# Exploring a minibinder's interface with a glyoxalase-like enzyme

The target was a catechol 2,3-dioxygenase-like lactoylglutathione lyase family enzyme from Armatimonadota.

Target sequence: MTVNHLNIVVGDMARSLAFYVGLLGMRQTFDILLEGEWIEDVTGCPQAKAHCVFVMPDGGGCRLELLQYLTPEGTALAPNSLPNTPGLRHFALEVDDLDAWYEKLRGAGTVFVSPPVTVPFRIVEGIQKRLCYCHDPDGVIVELCAHLRS

Starting minibinder sequence: MISLEALYKVPSEEDALRAILEYVEDDDEARREISAKLRRAKEKVPAATYRSSEGREFDIFYSSSEGIFMIFVRR

Predicted complex (target, then binder):
Amino acid sequence: MTVNHLNIVVGDMARSLAFYVGLLGMRQTFDILLEGEWIEDVTGCPQAKAHCVFVMPDGGGCRLELLQYLTPEGTALAPNSLPNTPGLRHFALEVDDLDAWYEKLRGAGTVFVSPPVTVPFRIVEGIQKRLCYCHDPDGVIVELCAHLRS
Amino acid sequence: MISLEALYKVPSEEDALRAILEYVEDDDEARREISAKLRRAKEKVPAATYRSSEGREFDIFYSSSEGIFMIFVRR
């Protein structure tokens, strides 16, 4: 089996697309309105109606499914962007120039928990990992990481 | 990395138009084309793209929840 996609429920599709497409340069690959009995059955949400947009990182891999429920409207993820709450907490995007991405996104107003930090050990000999966390518009934790040969 | 020369977050179509016109030739054709793209972004999700006659590129998003245009200026 493979990981086909990761879902992010969003409060405002245009705001999320400004982040994922506008800032991160992802490509929109699908856009549809999900409605009808089938989506109510699949989700278990009566009267479910949702705007569904898929975005793909330029390097490929796992797609992101952005989903805005028009009915019923979900509860916003309030200040609970804590990294240590049980459940799915973040996903990671590998980038080629982490310092440049950090400066670009920070300059555009993206919230970062820290600047890039170096992992103080090697998971694979000869490879150094650096990372930082930021928040998407709904407070989802996004890791930016880079792996450099040393 | 996708280019970003500037990012404007503005509340009105007029302010969005003015922001784009800082980077392109300001003439009647440009104003009509930009206004059409701004209206498309506001009325349709997710976005519109404007390409000027000089080859400048702009990505336009409109957040209905925040009531703002987000204008990405490309090279």
């Amino acid at each position: 089996m493979t990981v086909n996609h990761l879902n992010i429920v969003v409060g405002d599709m245009a705001r999320s697309l400004a982040f994922y497409v506008g800032l991160l340069g992802m490509r929109q690959t699908f856009d549809i309105l999900l409605e009808g009995e089938w989506i109510e059955d699949v989700t278990g949400c009566p009267q479910a109606k949702a705007h569904c947009v898929f975005v793909m990182p330029d390097g490929g891999g796992c797609r992101l499914e952005l989903l805005q429920y028009l009915t019923p409207e979900g509860t916003a993820l309030a200040p609970n962007s804590l990294p240590n709450t049980p459940g799915l907490r973040h996903f990671a995007l590998e980038v080629d120039d982490l310092d440049a991405w950090y400066e670009k996104l920070r300059g555009a107003g993206t919230v970062f928990v820290s600047p890039p930090v170096t992992v103080p050990f090697r998971i694979v000999e000869g490879i150094q990992k650096r990372l930082c966390y930021c928040h998407d518009p709904d407070g989802v934790i996004v890791e930016l990481c880079a792996h450099l040969r040393s | 990395m996708i280019s970003l020369e500037a990012l404007y977050k503005v509340p009105s179509e007029e302010d969005a138009l003015r922001a784009i016109l800082e980077y392109v030739e300001d003439d009647d054709e440009a104003r009509r084309e930009i206004s059409a793209k701004l209206r498309r972004a506001k009325e349709k999700v997710p976005a519109a793209t404007y390409r000027s006659s000089e080859g400048r590129e702009f990505d336009i998003f409109y957040s209905s929840s925040e009531g703002i245009f987000m204008i990405f200026v490309r090279r």

All structures here, and every gain, loss or neutral effect, are computational estimates rather than measurements.

## The third strand and its adjoining loop

The first mutation, Y62->R, was predicted to be highly damaging. Y62, on the binder's third strand, had only grazed target A14, yet with arginine the binder could not be placed reliably on the target. So slight a contact does not explain the result, though the tyrosine may have supported the binder's own fold.

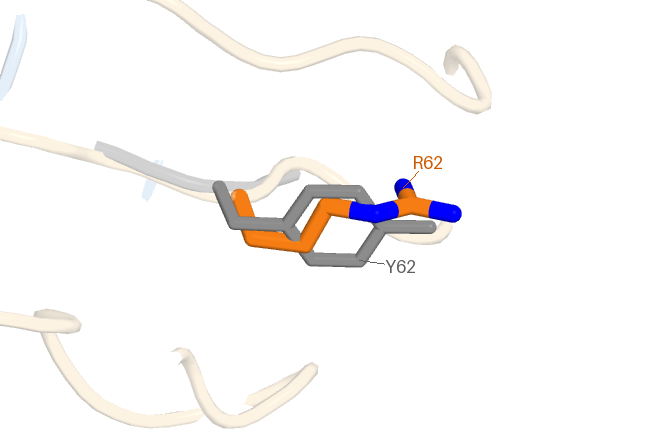
Y62->R, with the old side chain in gray and the new one in orange; target residues, blue in other close-ups, are too distant to appear. Here and below, any dashes link polar atoms that lie close in one sampled model; some don't hold up in repeat predictions, and the text doesn't count them.

Predicted binding was also much weaker with S65->V. This loop serine had rested against target D12 and hydrogen-bonded to it through both backbone and side chain, whereas the variant had no dependable binding arrangement. Valine lacks a hydroxyl, which probably made it a poor partner for the carboxylate.

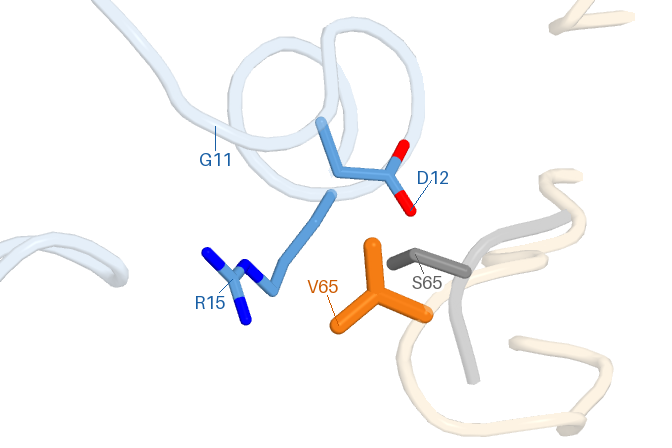
S65->V beside target G11, D12 and R15.

## The N-terminus, fourth strand and polar loop

I2->Y, near the binder's N-terminus, weakened predicted binding sharply. Tyrosine kept the backbone hydrogen bond to target K104 but lost isoleucine's packing against target G25. The large ring may have been unable to settle against that loop.

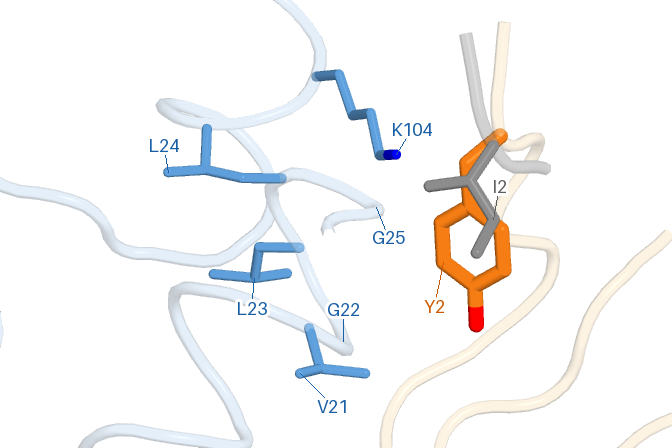
I2->Y with target V21 through G25 and K104.

On the fourth strand, M70->D was predicted to be severely damaging. Aspartate still lay against target A18, as methionine had, and binder L7 gained contact with target A108. The likely cost was holding a charge against alanine's methyl group, which offers nothing to replace the water a carboxylate gives up.

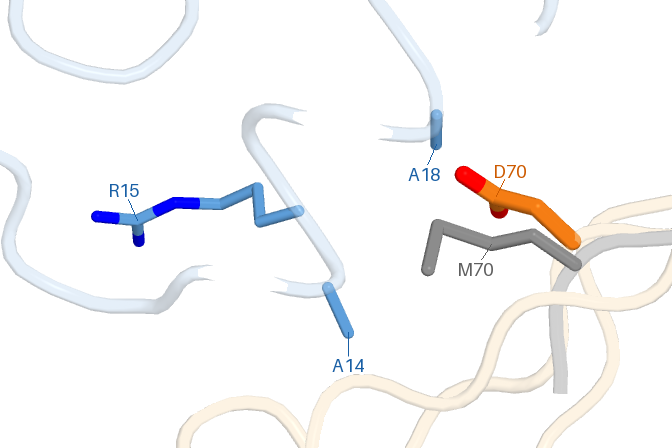
M70->D near target A14, R15 and A18.

The S65->H variant had far weaker predicted binding than the parent sequence. Where serine had hydrogen-bonded to target D12, histidine left the complex without a convincing arrangement. Histidine can form hydrogen bonds too, so this result and the valine one together suggested a need for a group both small and polar.

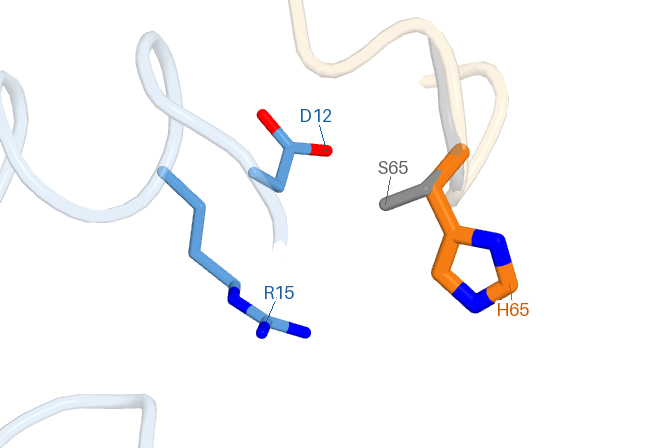
S65->H laid onto the parent's pose, with target D12 and R15.

S63->K, on the third strand, was likewise predicted to be very damaging. Serine had hydrogen-bonded to target D12, and the variant's position on the target was uncertain. Lysine might seem a natural partner for aspartate, but it may have been too long, or been repelled by nearby target R15.

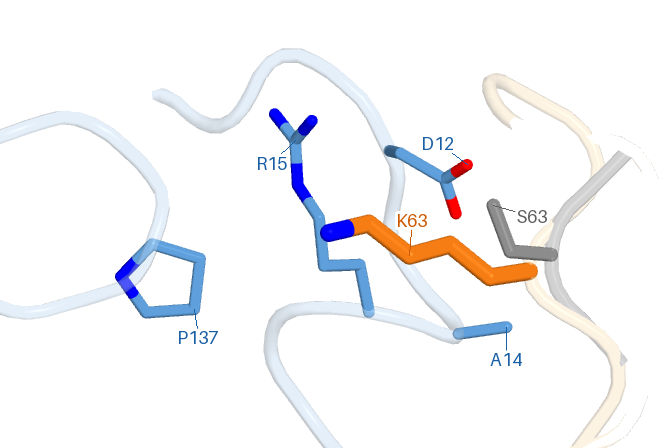
S63->K superimposed on the parent's pose, with target D12, A14, R15 and P137.

With R74->L, predicted binding became much weaker. Arginine had reached from the fourth strand to hydrogen-bond with the backbone of target G22, while leucine made no lasting contact. A shorter side chain with no hydrogen-bond donor apparently could not replace that link.

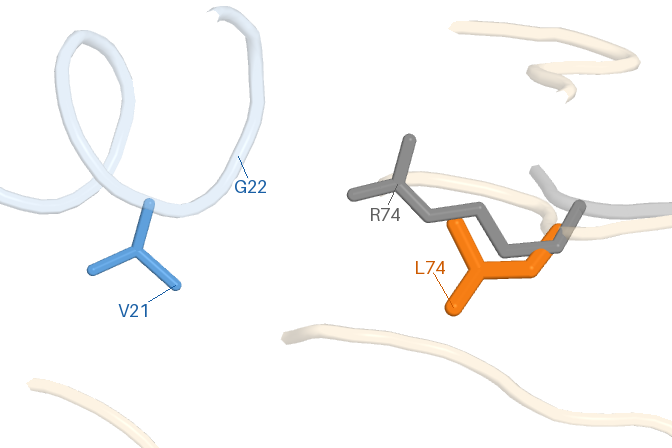
R74->L near target V21 and G22.

M1->V was predicted to be damaging, though less so than the preceding mutations. Both side chains sat against A100, W101 and K104 on a target helix, so the contacts alone did not explain the decline. Methionine's flexible chain may have followed that surface more closely.

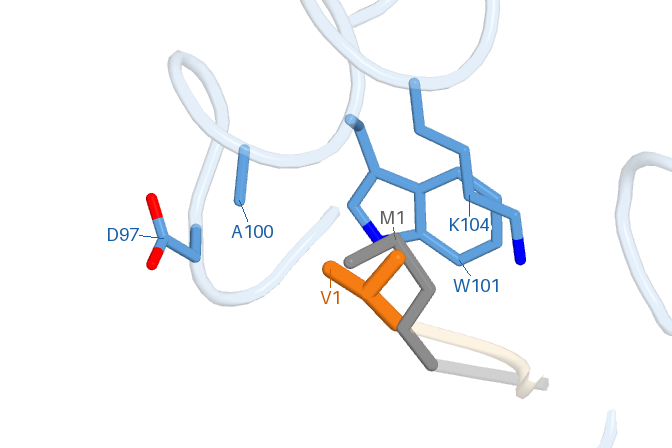
M1->V with target D97, A100, W101 and K104.

The loop mutation E66->S gave weaker predicted binding. Glutamate's salt bridge to target R15 disappeared, and serine only brushed target D12. Binder S65 also lost its packing and backbone hydrogen bond to D12, although binder M70 picked up target A14. The salt bridge may therefore have helped position the whole loop.

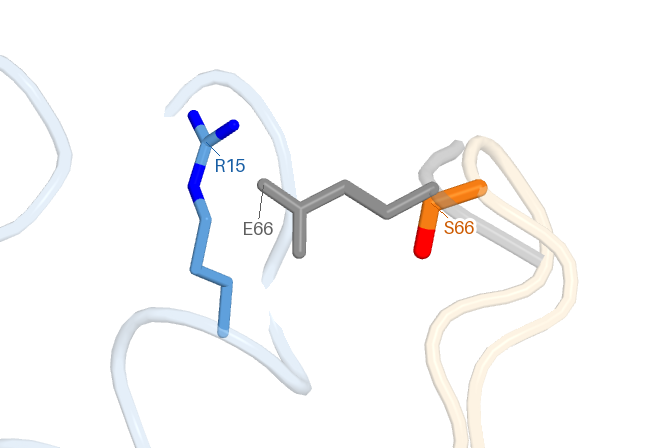
E66->S beside target R15.

## The N-terminal segment and the target's helices

L7->Y, on the first strand, was predicted to be strongly damaging. Leucine had only skimmed target L23 and A108; tyrosine packed against A108, and binder I2 gained target W101. These added contacts did not account for the loss, which might have reflected strain within the binder.

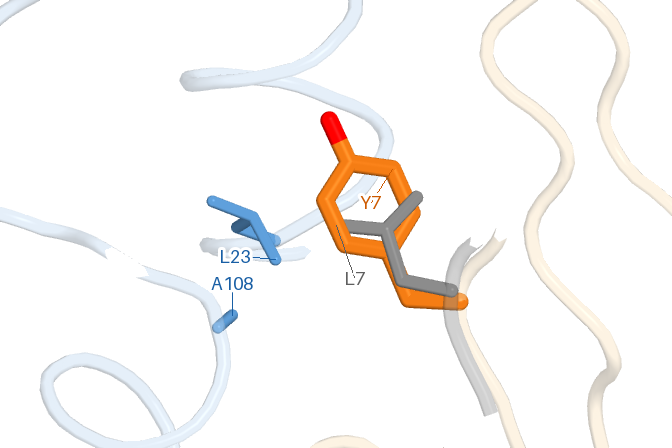
L7->Y near target L23 and A108.

I2->P was predicted to be advantageous, and this variant became the parent sequence. Proline retained the contact with target G25 and the backbone hydrogen bond to K104, while adding packing against target L24 and W101. Its compact ring probably fitted better than isoleucine or tyrosine, and may have stiffened the terminus.

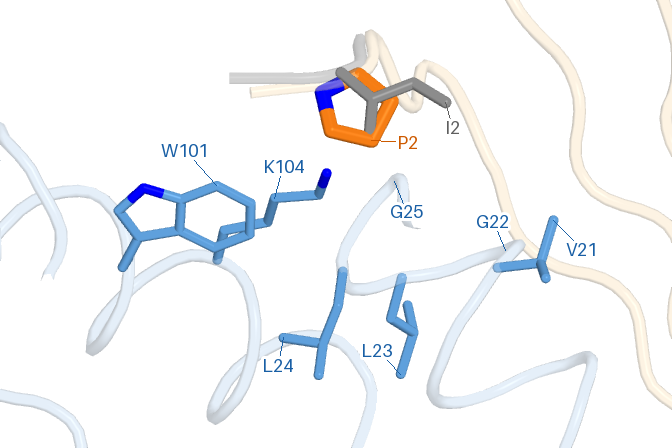
I2->P with target L24, G25, W101, K104 and neighboring residues.

On that new parent, L4->A made predicted binding far weaker. Leucine had lain against target K104, which alanine scarcely reached, and binder M1 lost K104 as well. Binder K9 gained a hydrogen bond to the backbone of target A108, and binder E66 gained packing with target R15. Neither appeared to make up for uncovering the hydrocarbon stem of K104.

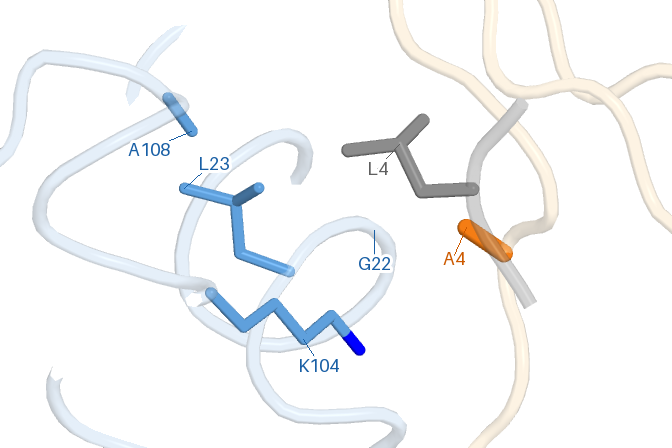
L4->A with target G22, L23, K104 and A108.

## The loop facing the target's strands

Predicted binding was stronger with P46->S, which joined I2->P in the parent sequence. Proline had rested against target Q28 and D31, whereas serine hydrogen-bonded to Q28. Neighboring binder V45 gained target L17, though binder P2 lost target W101. A small hydroxyl seemed to suit this polar patch, and a freer backbone may have helped V45 settle.

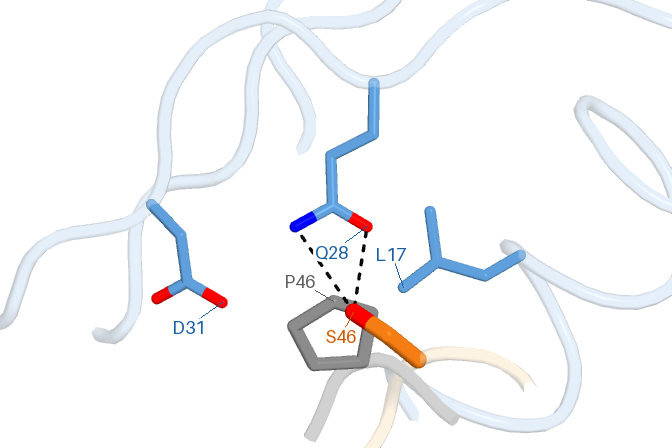
P46->S beside target L17, Q28 and D31.

At the same position, S46->E was predicted to be highly damaging. The hydrogen bond to target Q28 was lost, and glutamate brought a negative charge close to target D31. Repulsion, which neither proline nor serine would have caused, was a likely reason.

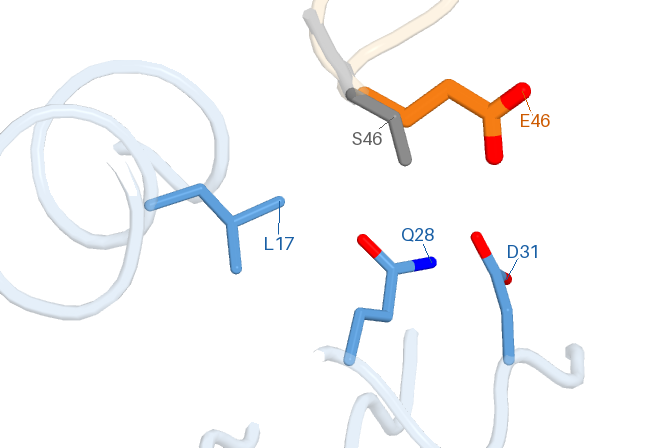
S46->E beside target L17, Q28 and D31.

V45->G greatly weakened predicted binding. Valine had nestled among target M13, A14, L17 and H51, while glycine made only glancing contact with M13 and A14. Binder S46 also lost its bond to target Q28, although binder P2 regained target W101. Valine probably both filled a largely nonpolar patch and steadied the loop.

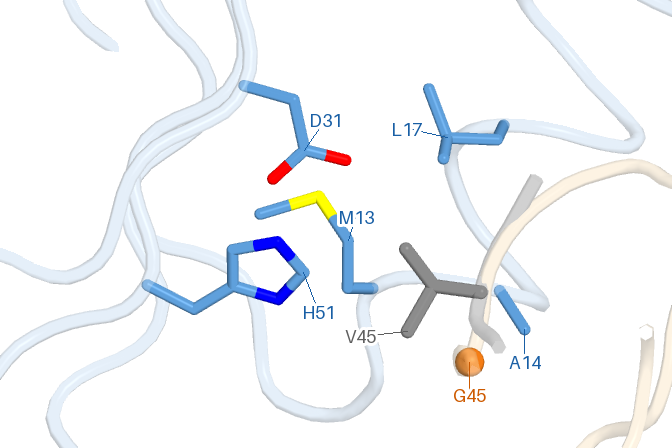
V45->G with target M13, A14, L17, D31 and H51.

## Along the target's helices and the D12 loop

F72->Y, on the fourth strand, was predicted to be very damaging. The ring stayed against target A18, G22 and L23 and added a hydrogen bond to the A18 backbone. Elsewhere, binder P2 regained target W101, but binder V45 lost target A14 and L17. Accommodating the hydroxyl may have shifted the binder, costing more than the new bond returned.

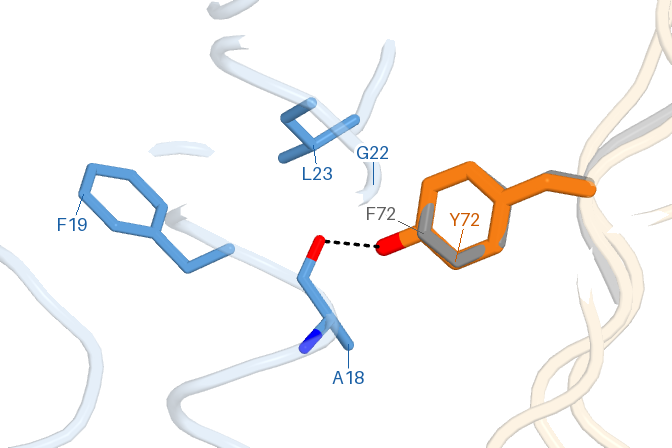
F72->Y with target A18, F19, G22 and L23.

Much weaker predicted binding followed M1->L. Leucine kept target W101 and K104 but lost A100, while binder P2 again touched W101. Together with the earlier valine variant, this suggested that the helix surface favored long, unbranched methionine over branched side chains.

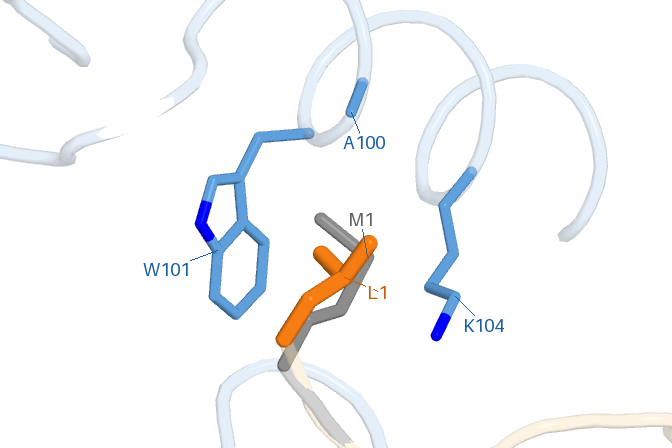
M1->L against target A100, W101 and K104.

S64->N was predicted to be tolerated, with binding essentially unchanged, and was not carried forward. Both serine and asparagine made only marginal contact with target D12, so this loop position seemed to contribute less than its neighbors.

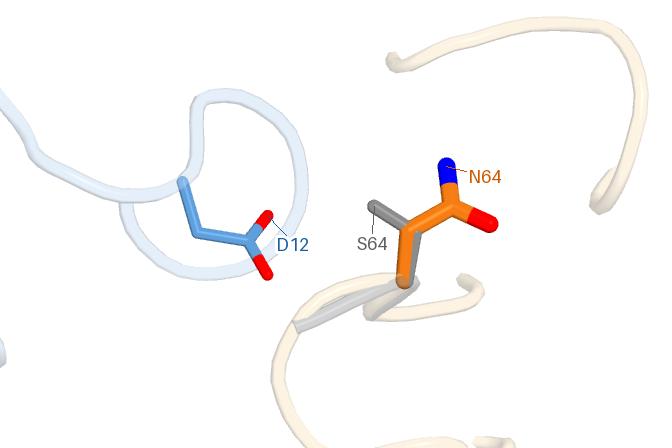
S64->N near target D12.

## What this target wants from a binder

The best design carried I2->P/P46->S, and its predicted binding was much stronger than that of the starting sequence, with a confidently modelled interface.

Final sequence: MPSLEALYKVPSEEDALRAILEYVEDDDEARREISAKLRRAKEKVSAATYRSSEGREFDIFYSSSEGIFMIFVRR

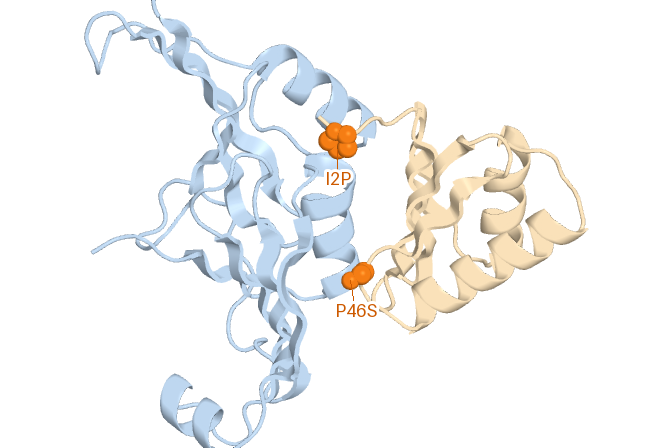
The final complex, with the target in pale blue, the binder in pale orange and the changed side chains, P2 and S46, as orange spheres.

The predictions favored a nonpolar face, built from binder F61, M70 and F72, over the target helix around A18 and G22. Beside it, binder V45 covered target M13, A14, L17 and H51. At the binder's N-terminus, they favored flexible M1 against target A100, W101 and K104, compact P2 against target L24 and G25, and leucine over alanine at position 4.

The preferred polar contacts matched side-chain length as well as chemistry. Small binder serines served best, at positions 63 and 65 for target D12 and at 46 for target Q28. Longer reaches came from binder E66 to target R15 and from binder R74 to the backbone of target G22.

The predictions disfavored negative charge against target A18 or D31, larger residues at binder positions 63 and 65, a hydroxyl on binder F72, and trimming the hydrophobic side chains that met the target. They also favored keeping binder L7 and Y62, showing that a residue with little target contact is not necessarily free to change.